# Side-chain requirements for a minibinder against a YCII-related domain

The target is a YCII-related domain-containing protein from a Planctomycetota bacterium, and the sequence studied may represent one domain of it. The site is a largely helical surface on which proline and alanine residues lie among charged side chains.

Target sequence: MPYFVVTIEYIQDMSVVEEHTPAHRAFSAGLKERGLLLMSGPFNPRTGGMLLLKAESVNDAVAAFEDDPFKKLDIAKYDIREWIPKVGIELFEQ

Starting minibinder, 78 residues: SLSFSSSEEIEAEFDRIRDLFAAYLERNPGLGADETREDIAIAARMREALREGKIDRSRATRIVSDFYTYLYYGLGLP

Predicted structure:
């Protein structure tokens, strides 16, 4: 099953981002419980974040975010790319 | 299914959430610790926003629920 690197970059003020951060974090916990999200976290400095997904296709990876508050409210812009873990792949095989 | 009859009950939940994040930070002091401190700060700001009337009880209750979802299902608290 393919992996996808999703990056988000905030396009609204941090006060708006912070107001909706709890809902976004709850959304991502839901993806983790569904087995779609492997890990995620913010960039440092916090200009956005990265999510690592496992999905059947790029279309499924895109659809996974339709209920994301950051997507629905245009708080962040999204970049979704299929990613092939090669160096370090043994970390995914444990 | 969270339901509160007063702002004081919701404020107490924000205080508990901050304590849970503080305990998580103590167990996880390395990578990501600054983000856990930011979660504590967000919970504190939301508590203050409720006290100031900038968010209502319904909105604050949802934020509390979202924090608990994140703590237990995202961060794996027991």
């Amino acid at each position: 099953m393919p992996y996808f690197v999703v990056t988000i970059e905030y396009i609204q003020d941090m006060s708006v981002v912070e107001e909706h951060t709890p809902a976004h974090r709850a959304f991502s916990a839901g993806l983790k419980e569904r087995g779609l999200l492997l890990m995620s976290g913010p960039f440092n400095p916090r200009t956005g974040g990265m999510l690592l997904l496992k999905a059947e296709s790029v279309n499924d990876a895109v659809a996974a975010f339709e209920d994301d508050p950051f997507k629905k409210l245009d708080i962040a812009k999204y970049d979704i790319r299929e990613w092939i873990p090669k160096v370090g792949i043994e970390l995914f095989e444990q | 299914s969270l339901s509160f009859s007063s702002s004081e009950e919701i404020e107490a939940e924000f205080d508990r959430i901050r304590d849970l994040f503080a305990a998580y930070l103590e167990r996880n002091p390395g990578l990501g610790a600054d983000e856990t401190r930011e979660d504590i700060a967000i919970a504190a700001r939301m508590r203050e926003a409720l006290r100031e009337g900038k968010i209502d009880r319904s909105r604050a209750t949802r934020i509390v629920s979202d924090f608990y979802t994140y703590l237990y299902y995202g961060l794996g608290l027991p």

The binder initially engages the site through its second and third helices. On helix 2, Glu35 and Asp39 form salt bridges with target Arg25, Arg45 pairs with target Glu18, and Ile42 rests against target Glu18, Thr21 and Pro22. On helix 3, Ile63, Asp66 and Phe67 gather around target Pro22, while Thr69, Tyr70 and Tyr73 meet target Ala26, Arg25 and Glu33, respectively.

All structures and changes in binding described here are computed, not measured. Each design is made from, and compared with, the best sequence so far, called the template.

1. In terms of predicted binding, T69V/Y73W is neither a gain nor a loss relative to the template. On helix 3, Val69 keeps the threonine's contact with target Ala26. The larger Trp73 extends its reach from target Glu33 to Ala29 and Gly30, and takes over a backbone hydrogen bond to target Lys32 from binder Gly74. This broader contact brings no evident advantage, and neither mutation is retained.

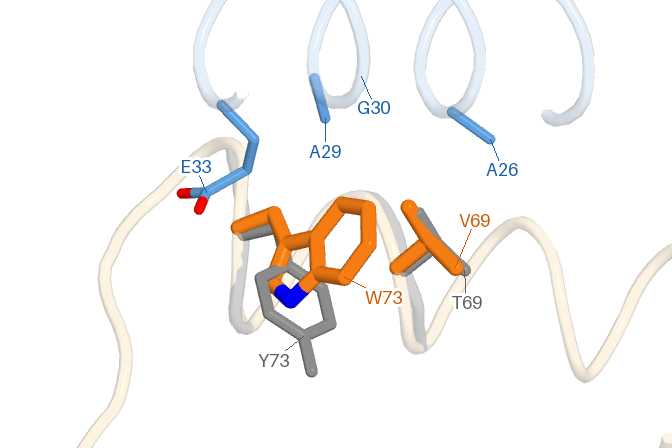
T69V/Y73W beside target Ala26, Ala29, Gly30 and Glu33, with old side chains in gray, new ones in orange and target residues in blue. Here and below, any dashes link polar atoms that lie close in one sampled model; the text follows the consensus of the predictions, so the two can differ.

2. The binder carrying Y73H is predicted to match the template. Histidine lies against target Glu33, as tyrosine does, and adds a hydrogen bond to it. Such a bond may do little more than replace bonds to water, and the template keeps Tyr73.

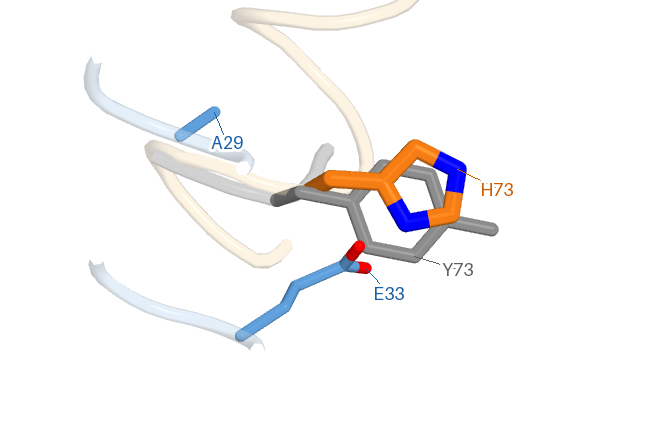
Y73H with target Ala29 and Glu33.

3. The computed effect of I63P/Y73E is to weaken the interaction greatly. In the template, Ile63 touches target Pro22 and Tyr73 touches target Glu33, but the mutant cannot be placed reliably. Proline may disrupt helix 3, and glutamate may repel target Glu33, although the two effects cannot be separated here.

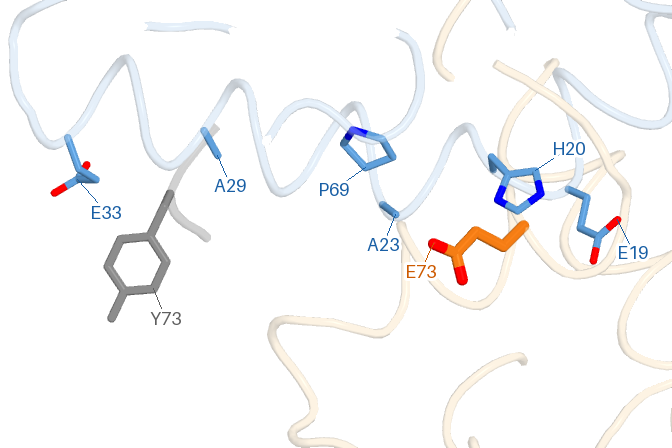
Y73E, laid onto the template's pose, with target residues including Ala29 and Glu33.

4. For modelled binding, D39E/Y70A is a large step backward. Both original residues contact target Arg25, Asp39 from helix 2 through a salt bridge and Tyr70 from helix 3 through packing. No dependable arrangement emerges for the mutant. Since glutamate preserves the charge, loss of the aromatic ring is a plausible cause, though the longer acid could also contribute.

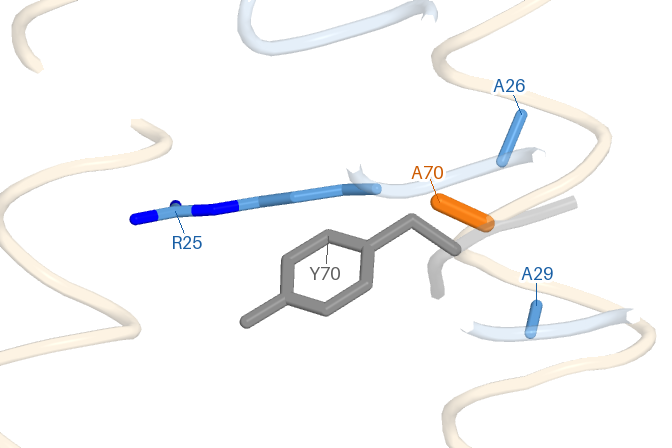
Y70A with target Arg25, Ala26 and Ala29.

5. With D66F/T69L, the binder is expected to underperform the template by a wide margin. Phe66 meets the same target residues as the aspartate, Pro22, Ala23 and Ala26, and Leu69 still meets target Ala26, but binder Gly74 loses its backbone hydrogen bond to target Lys32. The bulkier side chains may prevent helix 3 from seating closely, although the contacts alone do not explain so large a loss.

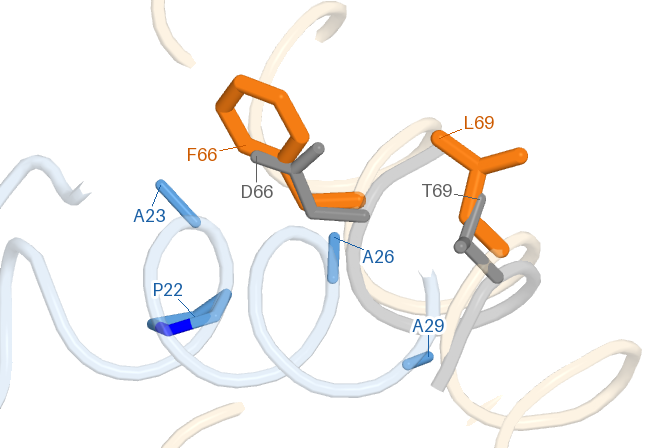
D66F/T69L with target Pro22, Ala23, Ala26 and Ala29.

6. D66L is predicted to weaken the interaction severely. Whereas Asp66 sits against target Pro22, Ala23 and Ala26, the leucine design has no well-defined bound position. A nonpolar patch might seem to invite leucine, but this single mutation suggests that there is too little room for it.

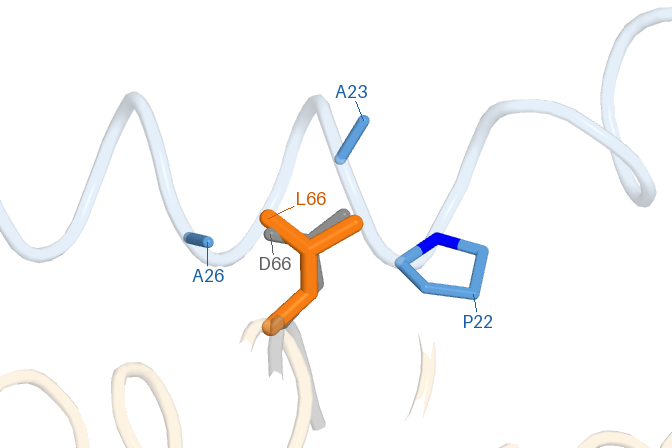
D66L with target Pro22, Ala23 and Ala26.

7. In computed binding, M46R/Y70K is a major setback. Met46 on helix 2 has no consistent target contact in the template, while Tyr70 lies along target Arg25. The mutant's placement is uncertain. Lys70 would put a positive charge beside that arginine in place of a ring, which is probably unfavorable, but the share due to M46R is unknown.

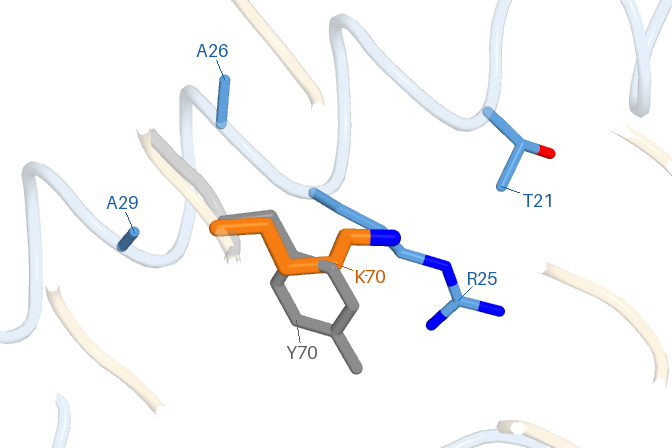
Y70K, laid onto the template's pose, with target Thr21, Arg25, Ala26 and Ala29.

8. The design carrying D66I/Y70Q falls far short of the template in predicted binding. It alters two helix 3 residues that together cover target Pro22, Ala23, Arg25 and Ala26, and it yields no trustworthy complex. Crowding by the branched isoleucine, removal of the tyrosine ring, or both could be responsible.

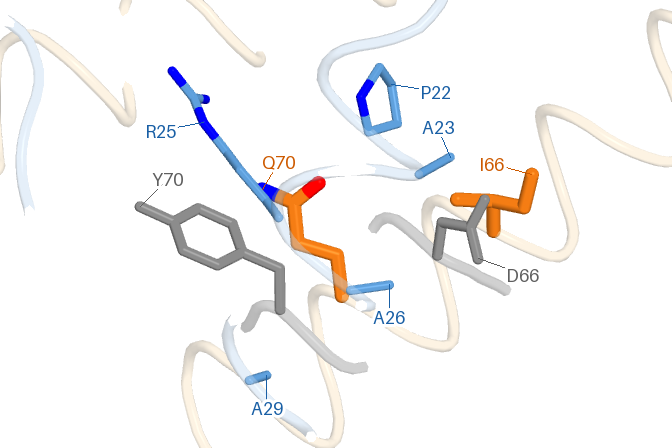
D66I/Y70Q with target Pro22, Ala23, Arg25, Ala26 and Ala29.

9. T69L/Y73P weakens the modelled interaction. Where Thr69 rests on target Ala26, Leu69 only grazes Ala26 and Ala29, while Pro73 preserves contact with target Glu33. Binder Gly74 loses its bond to target Lys32, and binder Met46 and Arg59 gain contacts with target Glu19 and His20, respectively. This pattern suggests a shifted binder, perhaps because proline distorts the end of helix 3.

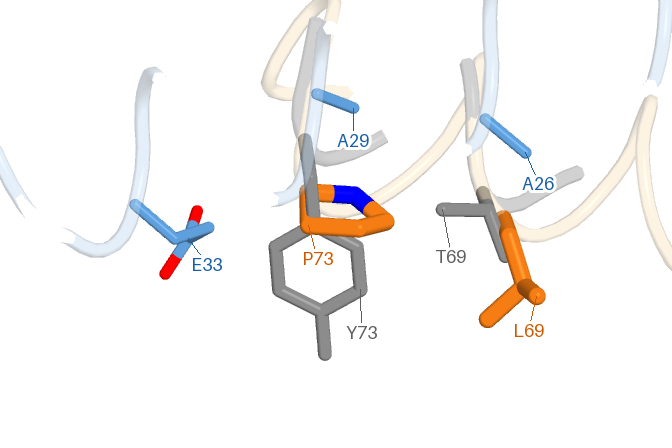
T69L/Y73P with target Ala26, Ala29 and Glu33.

10. As far as predicted binding goes, E35D/F67N brings neither gain nor loss. On helix 2, Asp35 retains the glutamate's salt bridge to target Arg25 and its contact with target Pro42. On helix 3, Asn67 only brushes target Pro22, against which phenylalanine packs, and the backbone bond to target Lys32 passes from binder Gly74 to Tyr73. The ring at 67 appears dispensable in this setting, but the starting sequence remains the template.

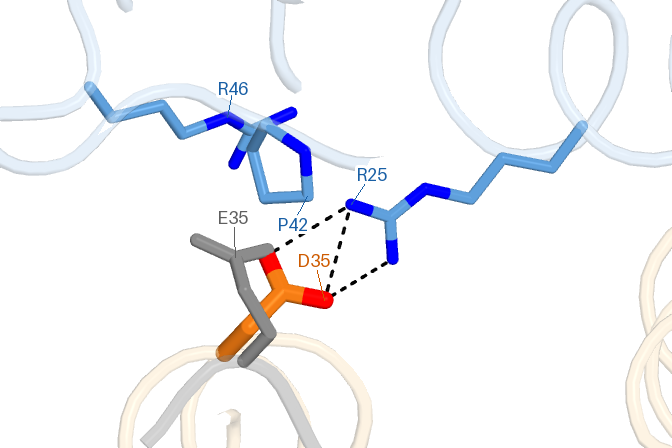
E35D with target Arg25, Pro42 and Arg46.

11. A binder bearing Y70Q is computed to perform far below the template. Glutamine still lies against target Arg25, and the binder even gains a salt bridge from Glu38 to that arginine and a hydrogen bond from Arg59 to target His20. Because the mutation stands alone, it points to Tyr70 itself, whose broad, rigid ring probably supports the arginine better than a flexible amide can.

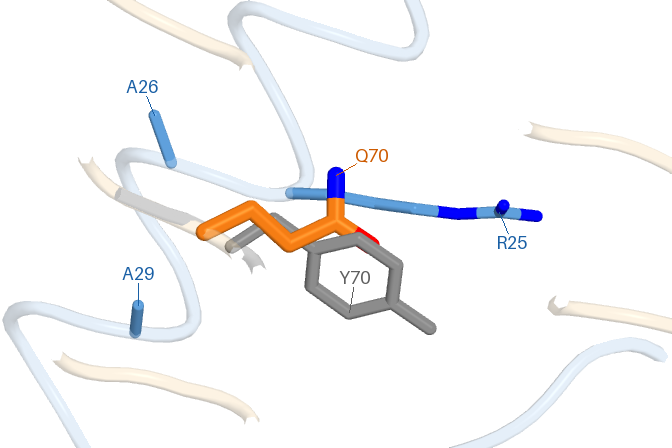
Y70Q with target Arg25, Ala26 and Ala29.

12. The expected consequence of R45K/D66V is a much weaker interaction. Arg45 bridges to target Glu18 in the template, and Asp66 faces target Pro22, Ala23 and Ala26, but the mutant's contacts cannot be assigned reliably. Lysine keeps the charge with a different reach, while valine branches close to the backbone and suits helices poorly. Either could matter.

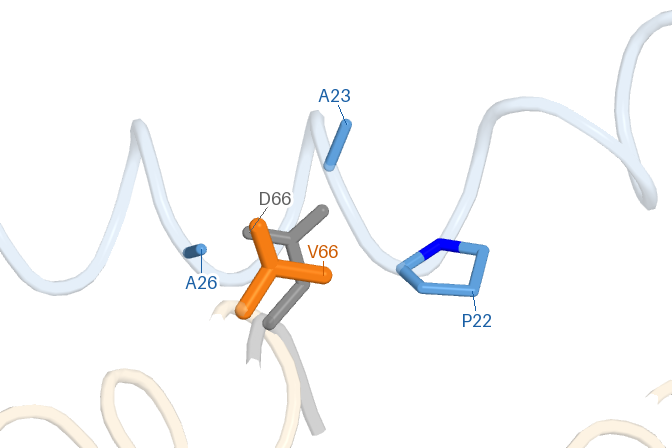
D66V with target Pro22, Ala23 and Ala26.

13. In terms of predicted binding, D66A is an improvement over the template. Alanine keeps contact with target Pro22 and Ala23 and gives up Ala26, which binder Tyr70 now reaches. Binder Glu38 gains a salt bridge to target Arg25, and Met46 meets target Glu19. Meanwhile, binder Glu35, Tyr73 and Gly74 draw away from target Pro42, Glu33 and Lys32, respectively. A small, helix-favoring residue plausibly allows a closer fit without burying a charge. D66A is carried forward.

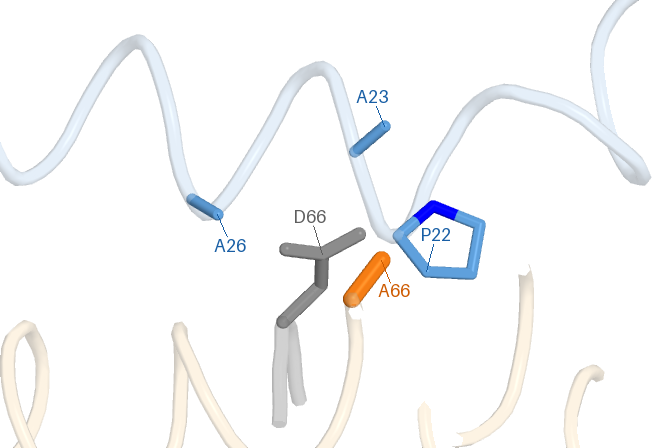
D66A with target Pro22, Ala23 and Ala26.

14. With E38D/D39Q added, the binder is predicted to outperform the new template. On helix 2, Glu38 pairs with target Arg25 and Arg46, whereas the shorter Asp38 pairs only with Arg25. Gln39 stays against Arg25 and exchanges the aspartate's salt bridge for a hydrogen bond. Less crowding of negative charge around this arginine may help, though neither mutation is tested alone. Both enter the template.

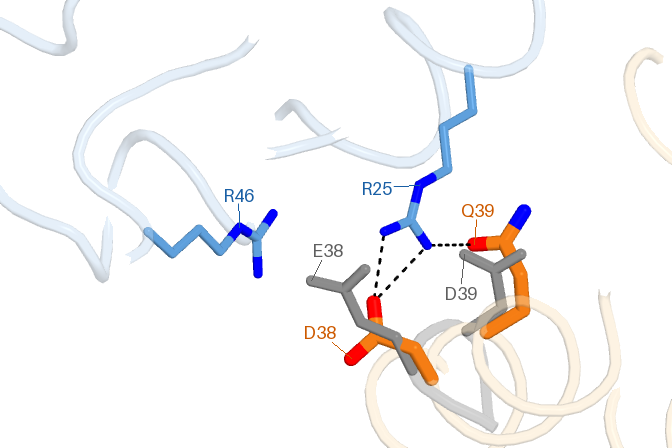
E38D/D39Q with target Arg25 and Arg46.

15. E35Y/Y73L strengthens the computed interaction. On helix 2, Tyr35 packs against target Arg25, as the glutamate does, and replaces its salt bridge with a hydrogen bond. On helix 3, Tyr73 only skims target Ala29 and Glu33, and Leu73 remains similarly loose while also approaching target Ala26 and Gly30. A ring beside the arginine is an attractive explanation, but the gain belongs to the pair, and both mutations are kept.

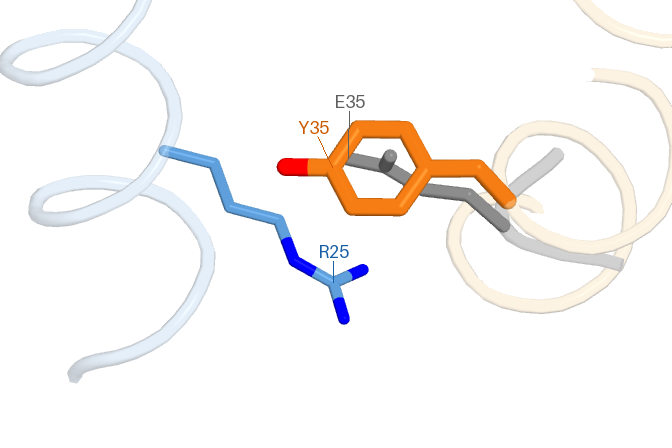
E35Y with target Arg25.

16. For predicted binding, Q39R is a large step back from the template. Gln39 lies against target Arg25 and hydrogen-bonds to it, whereas the arginine design finds no convincing position on the target. A longer, positively charged side chain would probably both crowd and repel target Arg25. Gln39 stays.

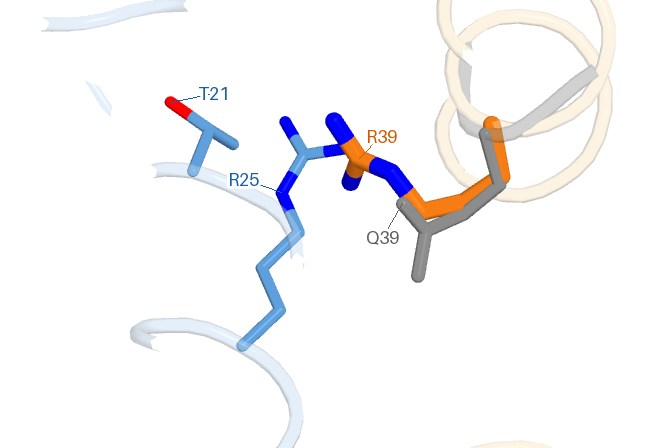
Q39R, laid onto the template's pose, with target Thr21 and Arg25.

17. The design carrying I55A/F67H greatly underperforms the template in modelled binding. Ile55, in a binder loop, makes only glancing contact with target Glu19, and Phe67 rests on target Pro22. The mutant's bound geometry is unresolved. Given the earlier tolerance of Asn67, these contacts do not readily explain the loss. Ile55 may support the binder's own fold, or histidine may suit the present interface poorly.

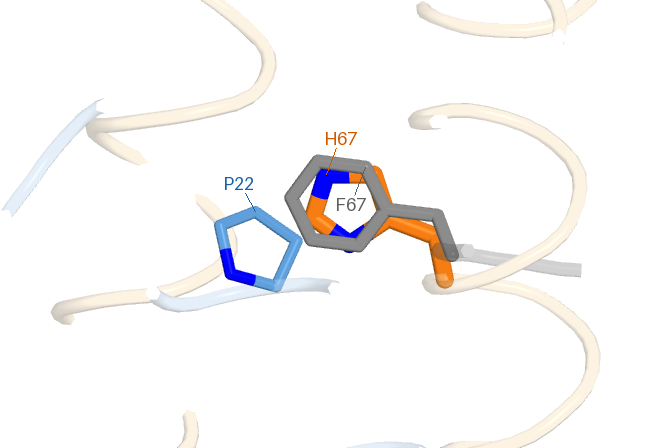
F67H with target Pro22.

18. I42W/Y70L is expected to weaken the interaction sharply. In the template, Ile42 on helix 2 fits against target Glu18, Thr21 and Pro22, and Tyr70 on helix 3 covers target Arg25, Ala26 and Ala29. No reliable complex is obtained for the mutant. Tryptophan may be too large for its position, and leucine lacks the tyrosine's flat face. Neither mutation is adopted.

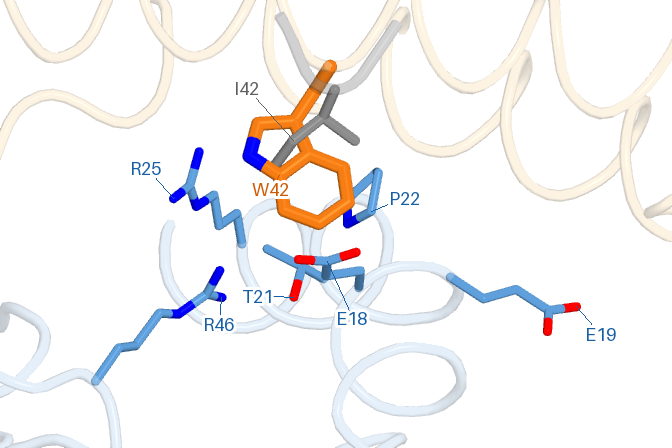
I42W with target Glu18, Glu19, Thr21, Pro22, Arg25 and Arg46.

The best binder overall is design 15, which carries E35Y/E38D/D39Q/D66A/Y73L. Its predicted binding is far better than that of the starting sequence, and its interface is modelled with confidence.

Final sequence: SLSFSSSEEIEAEFDRIRDLFAAYLERNPGLGADYTRDQIAIAARMREALREGKIDRSRATRIVSAFYTYLYLGLGLP

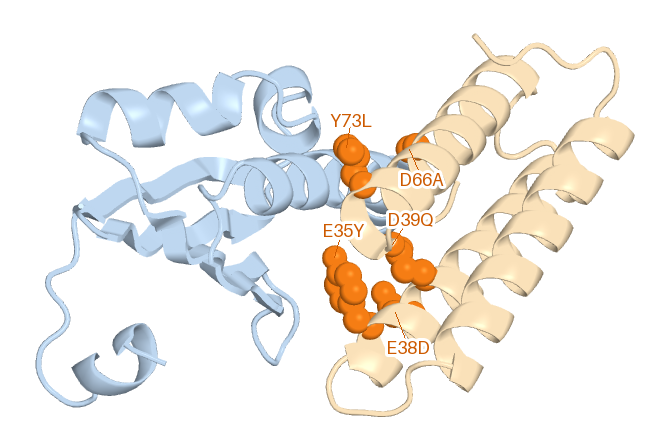
The whole final complex, with the target in pale blue, the binder in pale orange and side chains that differ from the start as orange spheres.

The predictions favor a binder organized around target Arg25 and Pro22. Around Arg25, they prefer a mixture of aromatic, acidic and neutral polar side chains: binder Tyr35 and Gln39 provide packing and hydrogen bonds, Asp38 provides a salt bridge, and Tyr70 spans the arginine and neighboring target Ala26 and Ala29. Around Pro22, they favor a small, uncharged alanine at binder position 66, accompanied by the nonpolar Ile42, Ile63 and Phe67. Binder Arg45 and Arg59 complement target Glu18 and Glu19, although their individual contributions are not isolated. Position 73 appears more permissive, accommodating tyrosine, histidine, tryptophan or leucine.

The clearest things to avoid, each supported by a single mutation, are leucine at 66, glutamine at 70 and arginine at 39. More broadly, every design that replaces Tyr70, puts a hydrophobic residue larger than alanine at 66, or introduces proline into helix 3 is predicted to bind less well, though most of these carry a second mutation. The predictions thus favor an intact helix seated closely on the target's proline and alanines, with aromatic and hydrogen-bonding partners for target Arg25 and no added positive charge beside it.